Biochemist: A glutamate, met by a cluster of polar and basic binder side chains, stands out at this site. It belongs to the target, a RimJ/RimL family N-acetyltransferase from Chloroflexota.

The target sequence is: MFSHRIGEDTELRFHHERHADELFVLVDRNRAYLRKWFPWLDGTVTADDGRGLIKVLLESFGRGELPLLGIWHLGKLVGTVGFTRVNSSNTAAKIGCWISEDQQGKGLITRACTAMIAYGFNELDNNRIVIRTAVDNLPSRAVPECLGFTYEGTECQSEWHYDHFKDVAAYSMLADEWRNLEQS

The starting minibinder, of 69 residues, is: MTEFQKQALKLEKEFKEVIKENGITDYDDLEDFVMFKGMVKQFYRSPKNQERKLKELKEELEEFKKKYQ

Structure prediction before any mutation:
């Protein structure tokens, strides 16, 4: 079963339905925080919604789609990371990540994203990986900026957020750029 | 299709036969088979590291089989 260590006390794991209640509790505890930046919170109302999501993710992976993983820190589920959209014809993928508000400031998001980026380039032969975040989400923008991504611009009103559109900052990394960074 | 891809498909079929022969209905075990199928599908995304990936699939299947020996 896939498990990837990203530090002494942190690893990425596939989601299992037996952890569905833990995933729901994590989302529900962080609902106000997550709702500020993610448009899907109102669809995750019950523990059964979390179980249904995990089942869909596993079945999608079984059909050959890319994984969405749990971030486990000190033996606890603290967030998610994964490919949120894949274009196999263009060998391109988008990465999304979030962690619990009380787990911020520990470098977990950066380490989790780095592991997924490396996986996408080194294991899956992706040519392009994209990180998209709201233009006003400065902490999230710091992640691709710290990792050396190219800012490609603002996608005006490209994301519906409950009752309004948000502008989205788009960042990219190309496979050759990543390999050069790893060799430096 | 590479030889590693052919072998991965054989392992997937073997996993399925273990489930069938043992009448397995346990949800966690069926979930492991879905994950195994996904891992086999990854062979079609890239030719990189196929020998290592095949070794990992073999190890997963052998660990699964130990539950039913």
């Amino acid at each position: 079963m896939f498990s990837h260590r990203i530090g002494e006390d942190t690893e990425l794991r596939f989601h299992h339905e037996r952890h569905a209640d833990e995933l729901f509790v994590l989302v529900d505890r962080n609902r106000a925080y997550l709702r500020k930046w993610f448009p899907w919170l109102d669809g995750t109302v019950t523990a059964d919604d979390g179980r249904g999501l995990i089942k869909v993710l596993l079945e999608s992976f079984g059909r050959g789609e890319l994984p969405l993983l749990g971030i486990w820190h000190l033996g606890k589920l603290v967030g998610t990371v994964g490919f949120t959209r894949v274009n196999s014809s263009n060998t391109a993928a988008k990465i999304g990540c979030w962690i619990s508000e009380d787990q911020q400031g520990k470098g977990l998001i950066t380490r989790a994203c780095t592991a997924m980026i490396a996986y996408g380039f080194n294991e899956l032969d992706n040519n392009r990986i994209v990180i998209r975040t709201a233009v006003d989400n400065l902490p999230s923008r710091a992640v691709p900026e710290c990792l050396g991504f190219t800012y490609e611009g603002t996608e005006c009103q490209s994301e519906w957020h409950y009752d309004h559109f948000k502008d989205v900052a788009a960042y990219s990394m190309l496979a050759d750029e990543w390999r050069n960074l790893e060799q430096s | 299709m590479t030889e590693f891809q052919k072998q991965a498909l054989k392992l997937e079929k073997e996993f399925k036969e273990v489930i069938k022969e043992n009448g397995i209905t346990d949800y966690d075990d069926l979930e492991d088979f879905v994950m195994f199928k996904g891992m086999v599908k990854q062979f079609y995304r890239s030719p990189k590291n196929q020998e290592r990936k095949l070794k990992e699939l073999k190890e997963e299947l052998e660990e699964f089989k130990k539950k039913y020996q």

How do they meet?

Structural biologist: That glutamate is Glu123, reached by the binder's third helix and the preceding loop. The second helix lies across target Leu58 and Phe61. All structures and binding outcomes here come from computation, not measurement.

Biochemist: Does changing the binder by Glu31Tyr strengthen its hold?

Structural biologist: No, predicted binding gets weaker. Glu31, on the second helix, hydrogen-bonds to target His16 and the backbone of Glu17, and rests against Leu58. The variant cannot be placed reliably, so crowding by the ring is only a guess.

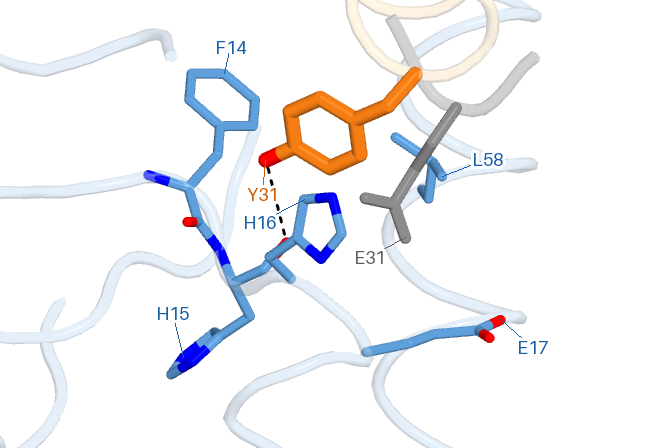
Glu31Tyr is shown with the old side chain gray, the new one orange, and target residues including His16, Glu17 and Leu58 blue. Each close-up shows one of several predicted models, with close polar atoms joined by dashes; the discussion ignores those that don't recur across predictions.

Biochemist: Would Lys37Ile+Arg52Lys count as affinity-maturing?

Structural biologist: No, it erodes predicted affinity. Either residue at binder position 37 only grazes target Gly62, and Lys52 keeps the salt bridge to target Glu123. These contacts don't explain the loss.

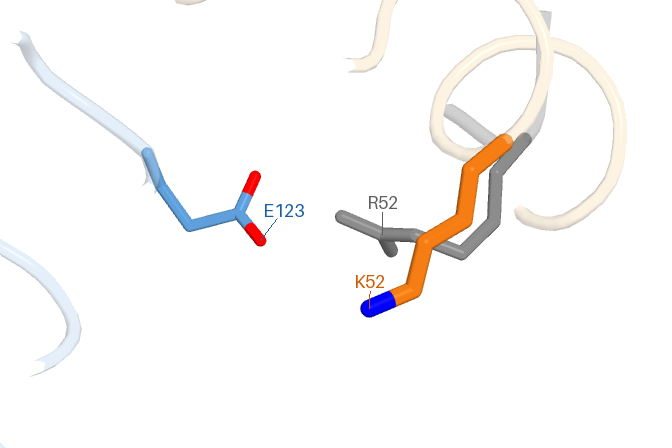
Arg52Lys is shown beside target Glu123.

Biochemist: Is binding increased, decreased or unchanged by Glu31Asp?

Structural biologist: Increased, in the prediction, making this the baseline, the design we build on. The shorter acid loses its hydrogen bonds but still touches target Leu58, while binder Arg45 gains contact with target Leu124. Asp31 remains near the negative charge of target Glu17, so the reason for the gain is unclear.

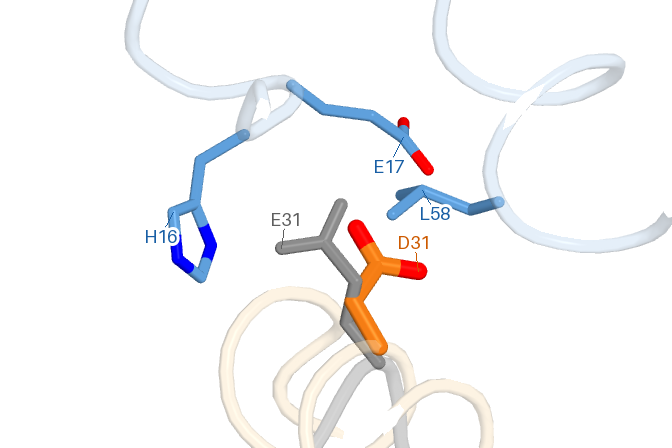
Glu31Asp is shown with target His16, Glu17 and Leu58.

Biochemist: Does Asn49Thr tighten the hold?

Structural biologist: No, modelled binding weakens. Asn49, in the binder's loop, hydrogen-bonds to target Glu123, which threonine scarcely reaches. Binder Ser46 also lets go of target Asp125, and binder Lys53 loses its salt bridge, suggesting that the amide organizes its polar neighbours.

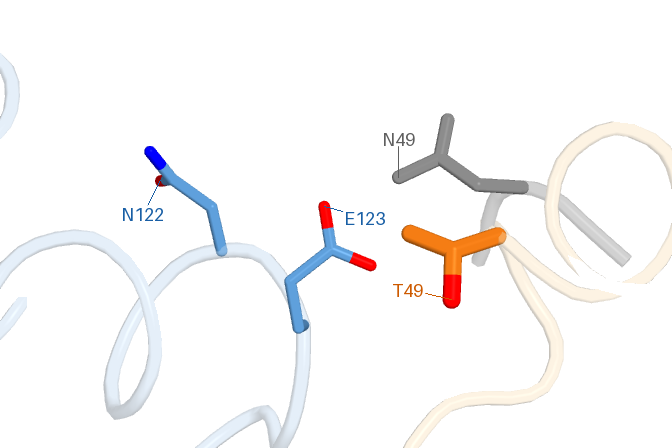
Asn49Thr is shown with target Asn122 and Glu123.

Biochemist: Would Lys53Leu+Glu60Gly mature affinity?

Structural biologist: No, predicted affinity falls steeply, and no dependable pose emerges. Leucine cannot replace Lys53's salt bridge and hydrogen bond to target Glu123. Glu60 only brushes target Met1 and Phe2, but glycine could loosen the binder's third helix. Either change might be responsible.

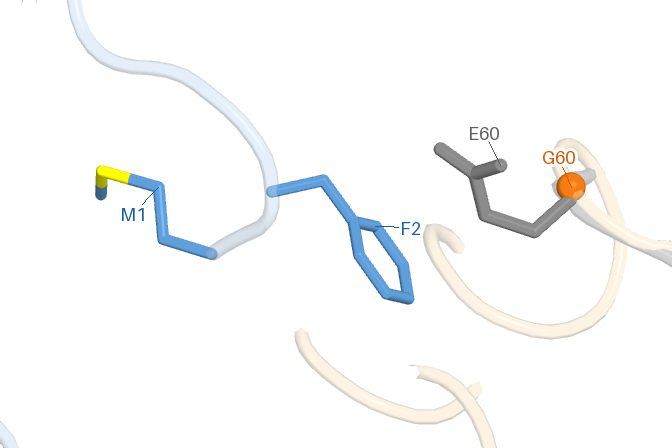
Glu60Gly is shown with target Met1 and Phe2.

Biochemist: How would you classify binding with Lys53Tyr?

Structural biologist: Decreased, by prediction. Tyrosine hydrogen-bonds to target Glu123 but cannot form lysine's salt bridge. Binder Arg45 and Ser46 also lose contact with target Leu124, so the cost may go beyond charge.

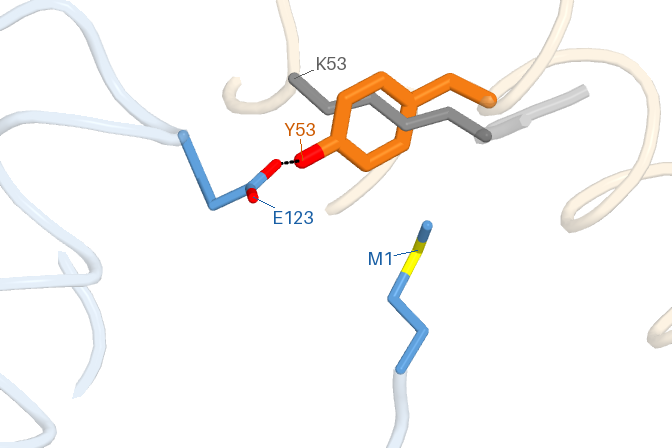
Lys53Tyr is shown with target Met1 and Glu123.

Biochemist: Does Gly38Asn+Gln42Asn strengthen binding?

Structural biologist: No, it is predicted to be much weaker. On the second helix, Gly38 skims target Phe61 and Gly62, while Gln42 lies against Phe61 and hydrogen-bonds to the target's Glu65 backbone. Added bulk at 38 or shorter reach at 42 could hurt, but the variant's placement is too uncertain to tell.

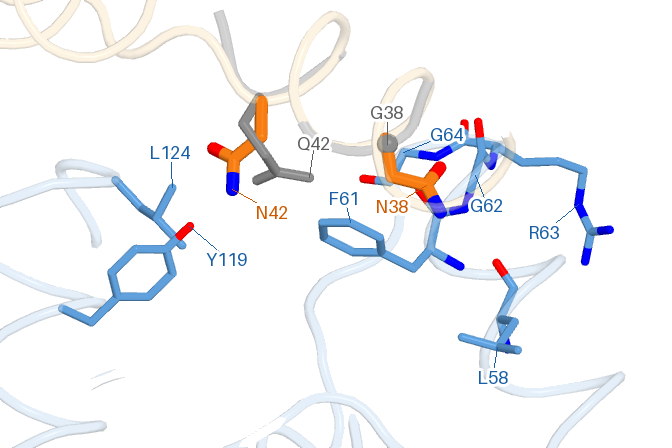
Gly38Asn+Gln42Asn is laid onto the earlier design's pose, near target Phe61, Gly62 and Leu124.

Biochemist: Is Met35Ile+Lys53Arg an affinity-maturing pair?

Structural biologist: Yes, computed affinity rises greatly, and both changes enter the baseline. Ile35 keeps contact with target Phe14 and Leu58 and trades Met1 and His16 for Phe2, while binder Phe15 and Phe36 settle against target Met1. Arg53 hardly reaches target Glu123. Better hydrophobic packing is a plausible cause, though this variant doesn't separate the changes.

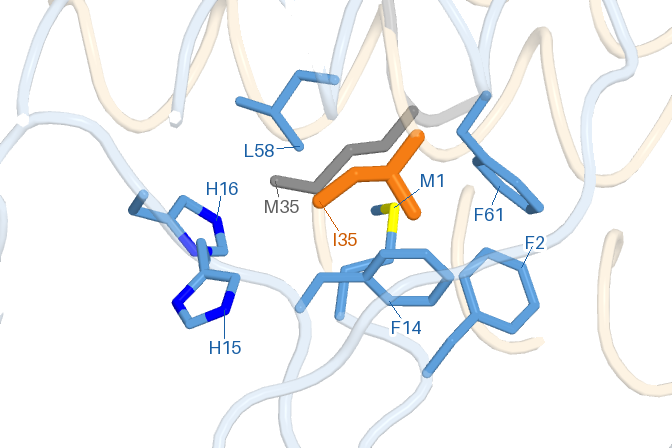
Met35Ile is shown among target Met1, Phe2, Phe14, His16 and Leu58.

Biochemist: Does Gln42Asn+Arg53Tyr leave binding increased, decreased or unchanged?

Structural biologist: Decreased, as modelled. Asn42 still touches target Leu124 but loses Phe61 and the Glu65 backbone bond, probably because it is a carbon shorter. Tyr53 hydrogen-bonds to target Glu123, but tyrosine fared poorly there before and may share the blame.

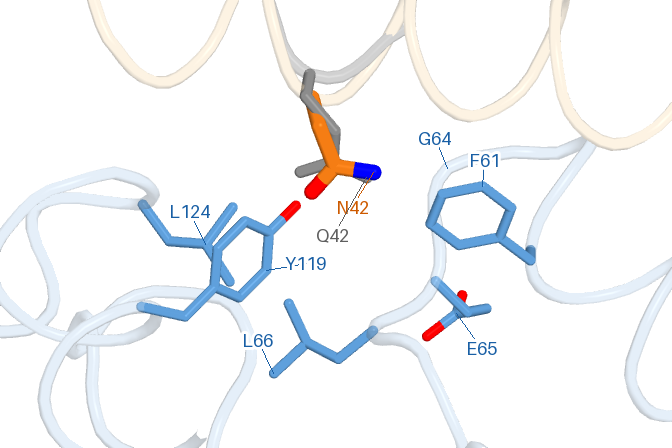
Gln42Asn is shown with target Phe61, Glu65 and Leu124.

Biochemist: Does Tyr27Gln+Asp32Asn give a firmer hold?

Structural biologist: Yes, it strengthens predicted binding and becomes the baseline. On the second helix, Gln27 rests against target Glu17, which tyrosine only grazed. Asn32 keeps aspartate's contact with target Met1 and hydrogen bond to His16. Closer packing or less negative charge near Glu17 could account for the gain.

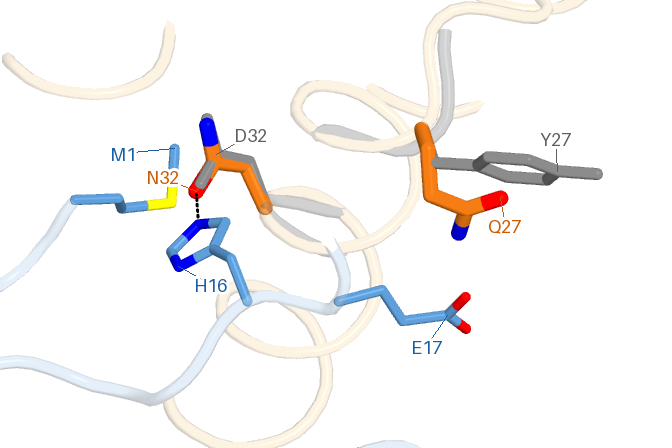
Tyr27Gln+Asp32Asn is shown with target Met1, His16 and Glu17.

Biochemist: Would Phe36Ile+Arg52Ser qualify as affinity maturation?

Structural biologist: No, expected affinity erodes. Phe36 covers target Met1 and Phe2, whereas the smaller isoleucine reaches only Phe2. Serine, short and neutral, gives up Arg52's salt bridge to target Glu123. Both losses could matter.

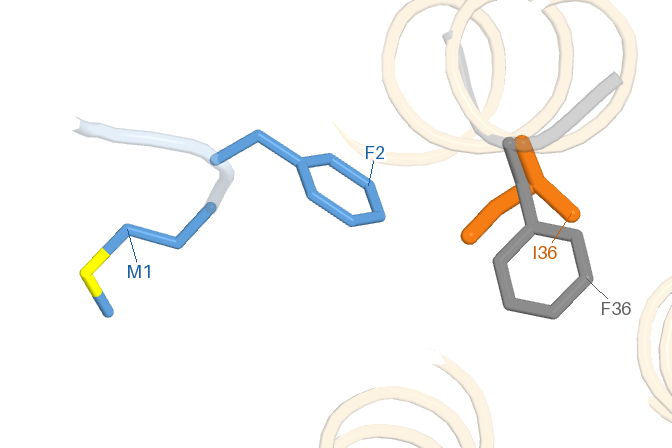
Phe36Ile is shown with target Met1 and Phe2.

Biochemist: How do you classify the effect of Asn32Asp+Phe36Leu?

Structural biologist: Predicted binding is decreased. Asp32 keeps the contacts with target Met1 and His16 but restores a negative charge. Leu36 loses target Met1 and only skims Phe2, hinting that a broad ring suits this spot, although neither change is isolated.

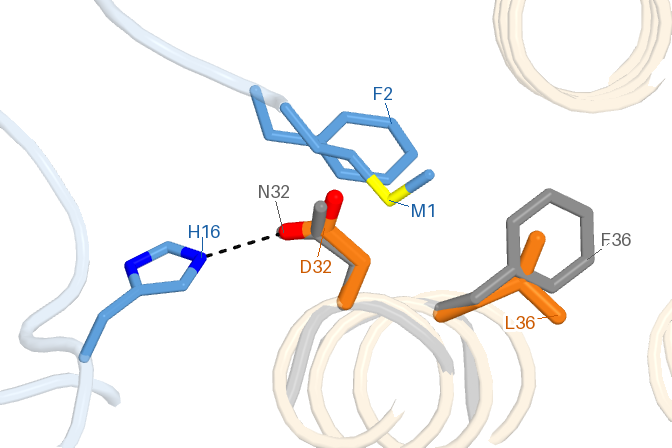
Asn32Asp+Phe36Leu is shown with target Met1, Phe2 and His16.

Biochemist: Does Arg52Ile+Glu60Ile strengthen the grip?

Structural biologist: No, computed binding weakens. Ile52 loses the salt bridge to target Glu123. Ile60 still touches target Phe2 but cannot hydrogen-bond to its backbone, and target Met1 loses much of its packing. The third helix seems to benefit from polar groups at one or both positions.

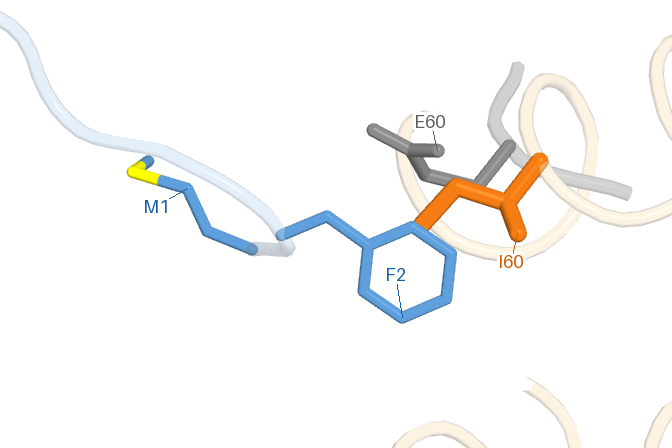
Glu60Ile is shown with target Met1 and Phe2.

Biochemist: Would Ile35Leu be considered affinity-maturing?

Structural biologist: No, predicted affinity stays about flat, and the baseline keeps Ile35. Leucine retains target Phe2, Phe14 and Leu58 and adds Phe61, but binder Phe15 and Asn32 slip off target Met1. The gains and losses may cancel.

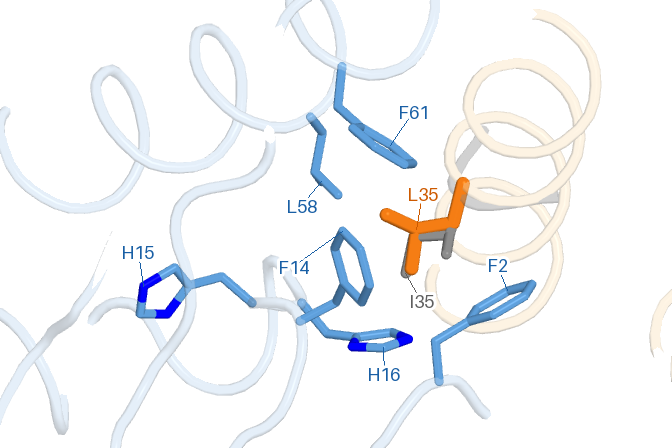
Ile35Leu is shown among target Phe2, Phe14, Leu58 and Phe61.

Biochemist: With Ile35Met+Lys48Glu, is binding increased, decreased or unchanged?

Structural biologist: Sharply decreased, in the prediction. Lys48, in the binder's loop, forms a salt bridge with target Asp125 and hydrogen-bonds to the target's Phe121 backbone. Glutamate makes no lasting contact, perhaps because Asp125 repels it. Met35 keeps isoleucine's partners and adds target His16, but binder Phe15 and Phe36 leave target Met1.

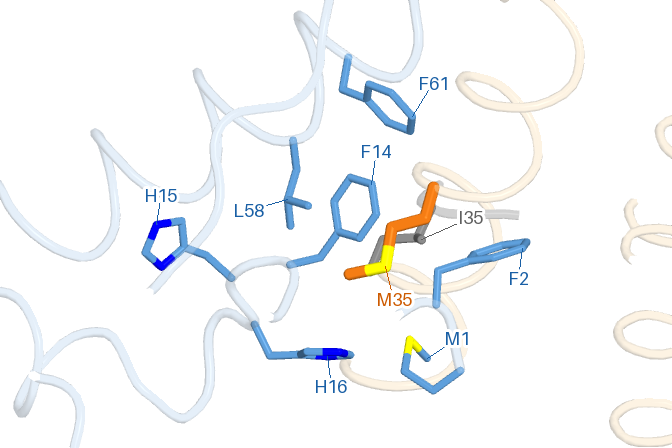
Ile35Met is shown among target Met1, Phe2, Phe14, His16 and Leu58.

Biochemist: Does Ile35Met alone strengthen binding?

Structural biologist: No, predicted binding gets weaker. Here methionine trades target Phe2 for His16, and binder Phe15 and Phe36 again leave target Met1. A compact, branched side chain may let those neighbours pack better. The milder loss suggests that Lys48Glu adds its own damage in the pair.

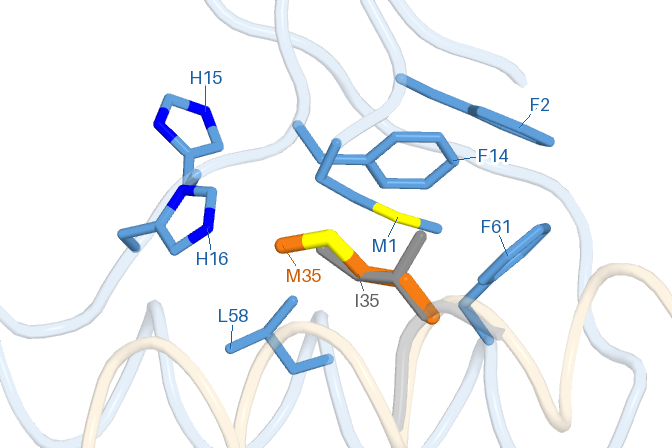
Ile35Met is shown with target Met1, Phe2, Phe14, His16 and Leu58.

Biochemist: Which design comes out best overall?

Structural biologist: The one carrying Tyr27Gln+Glu31Asp+Asp32Asn+Met35Ile+Lys53Arg. It is predicted to bind far better than the start, with a confidently modelled interface.

Its sequence is: MTEFQKQALKLEKEFKEVIKENGITDQDDLDNFVIFKGMVKQFYRSPKNQERRLKELKEELEEFKKKYQ

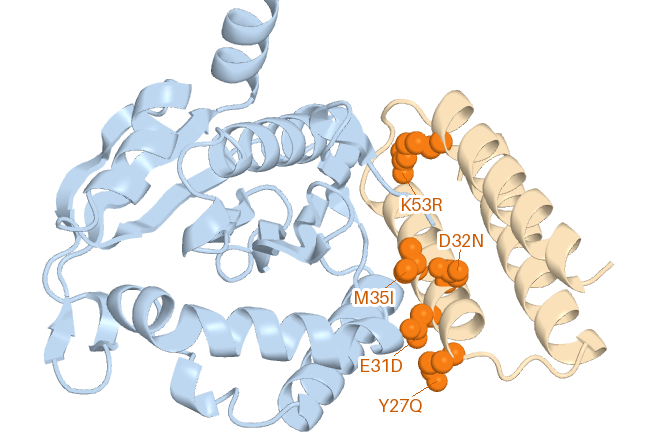
The whole final complex is shown with the target pale blue, the binder pale orange, and side chains that differ from the start as orange spheres.

Biochemist: So what does this target want from a binder?

Structural biologist: The predictions favor a hydrophobic centre with polar edges. Binder position 35 suits isoleucine or leucine, rather than methionine, against target Phe2, Phe14 and Leu58. Position 31 prefers a short aspartate to glutamate or tyrosine, and position 49 prefers asparagine to threonine beside target Glu123.

Paired changes give less certain guidance. They favor binder Phe36 over target Met1 and Phe2, neutral amides at 27 and 32, and tiny Gly38 with long Gln42 beside target Phe61. They also support keeping binder Lys48 facing target Asp125, Arg52 facing target Glu123, and Glu60 at the target's Phe2 backbone. The predictions argue against tyrosine at 53, an acid at 48, and exchanging the third helix's charged contacts for hydrophobic side chains.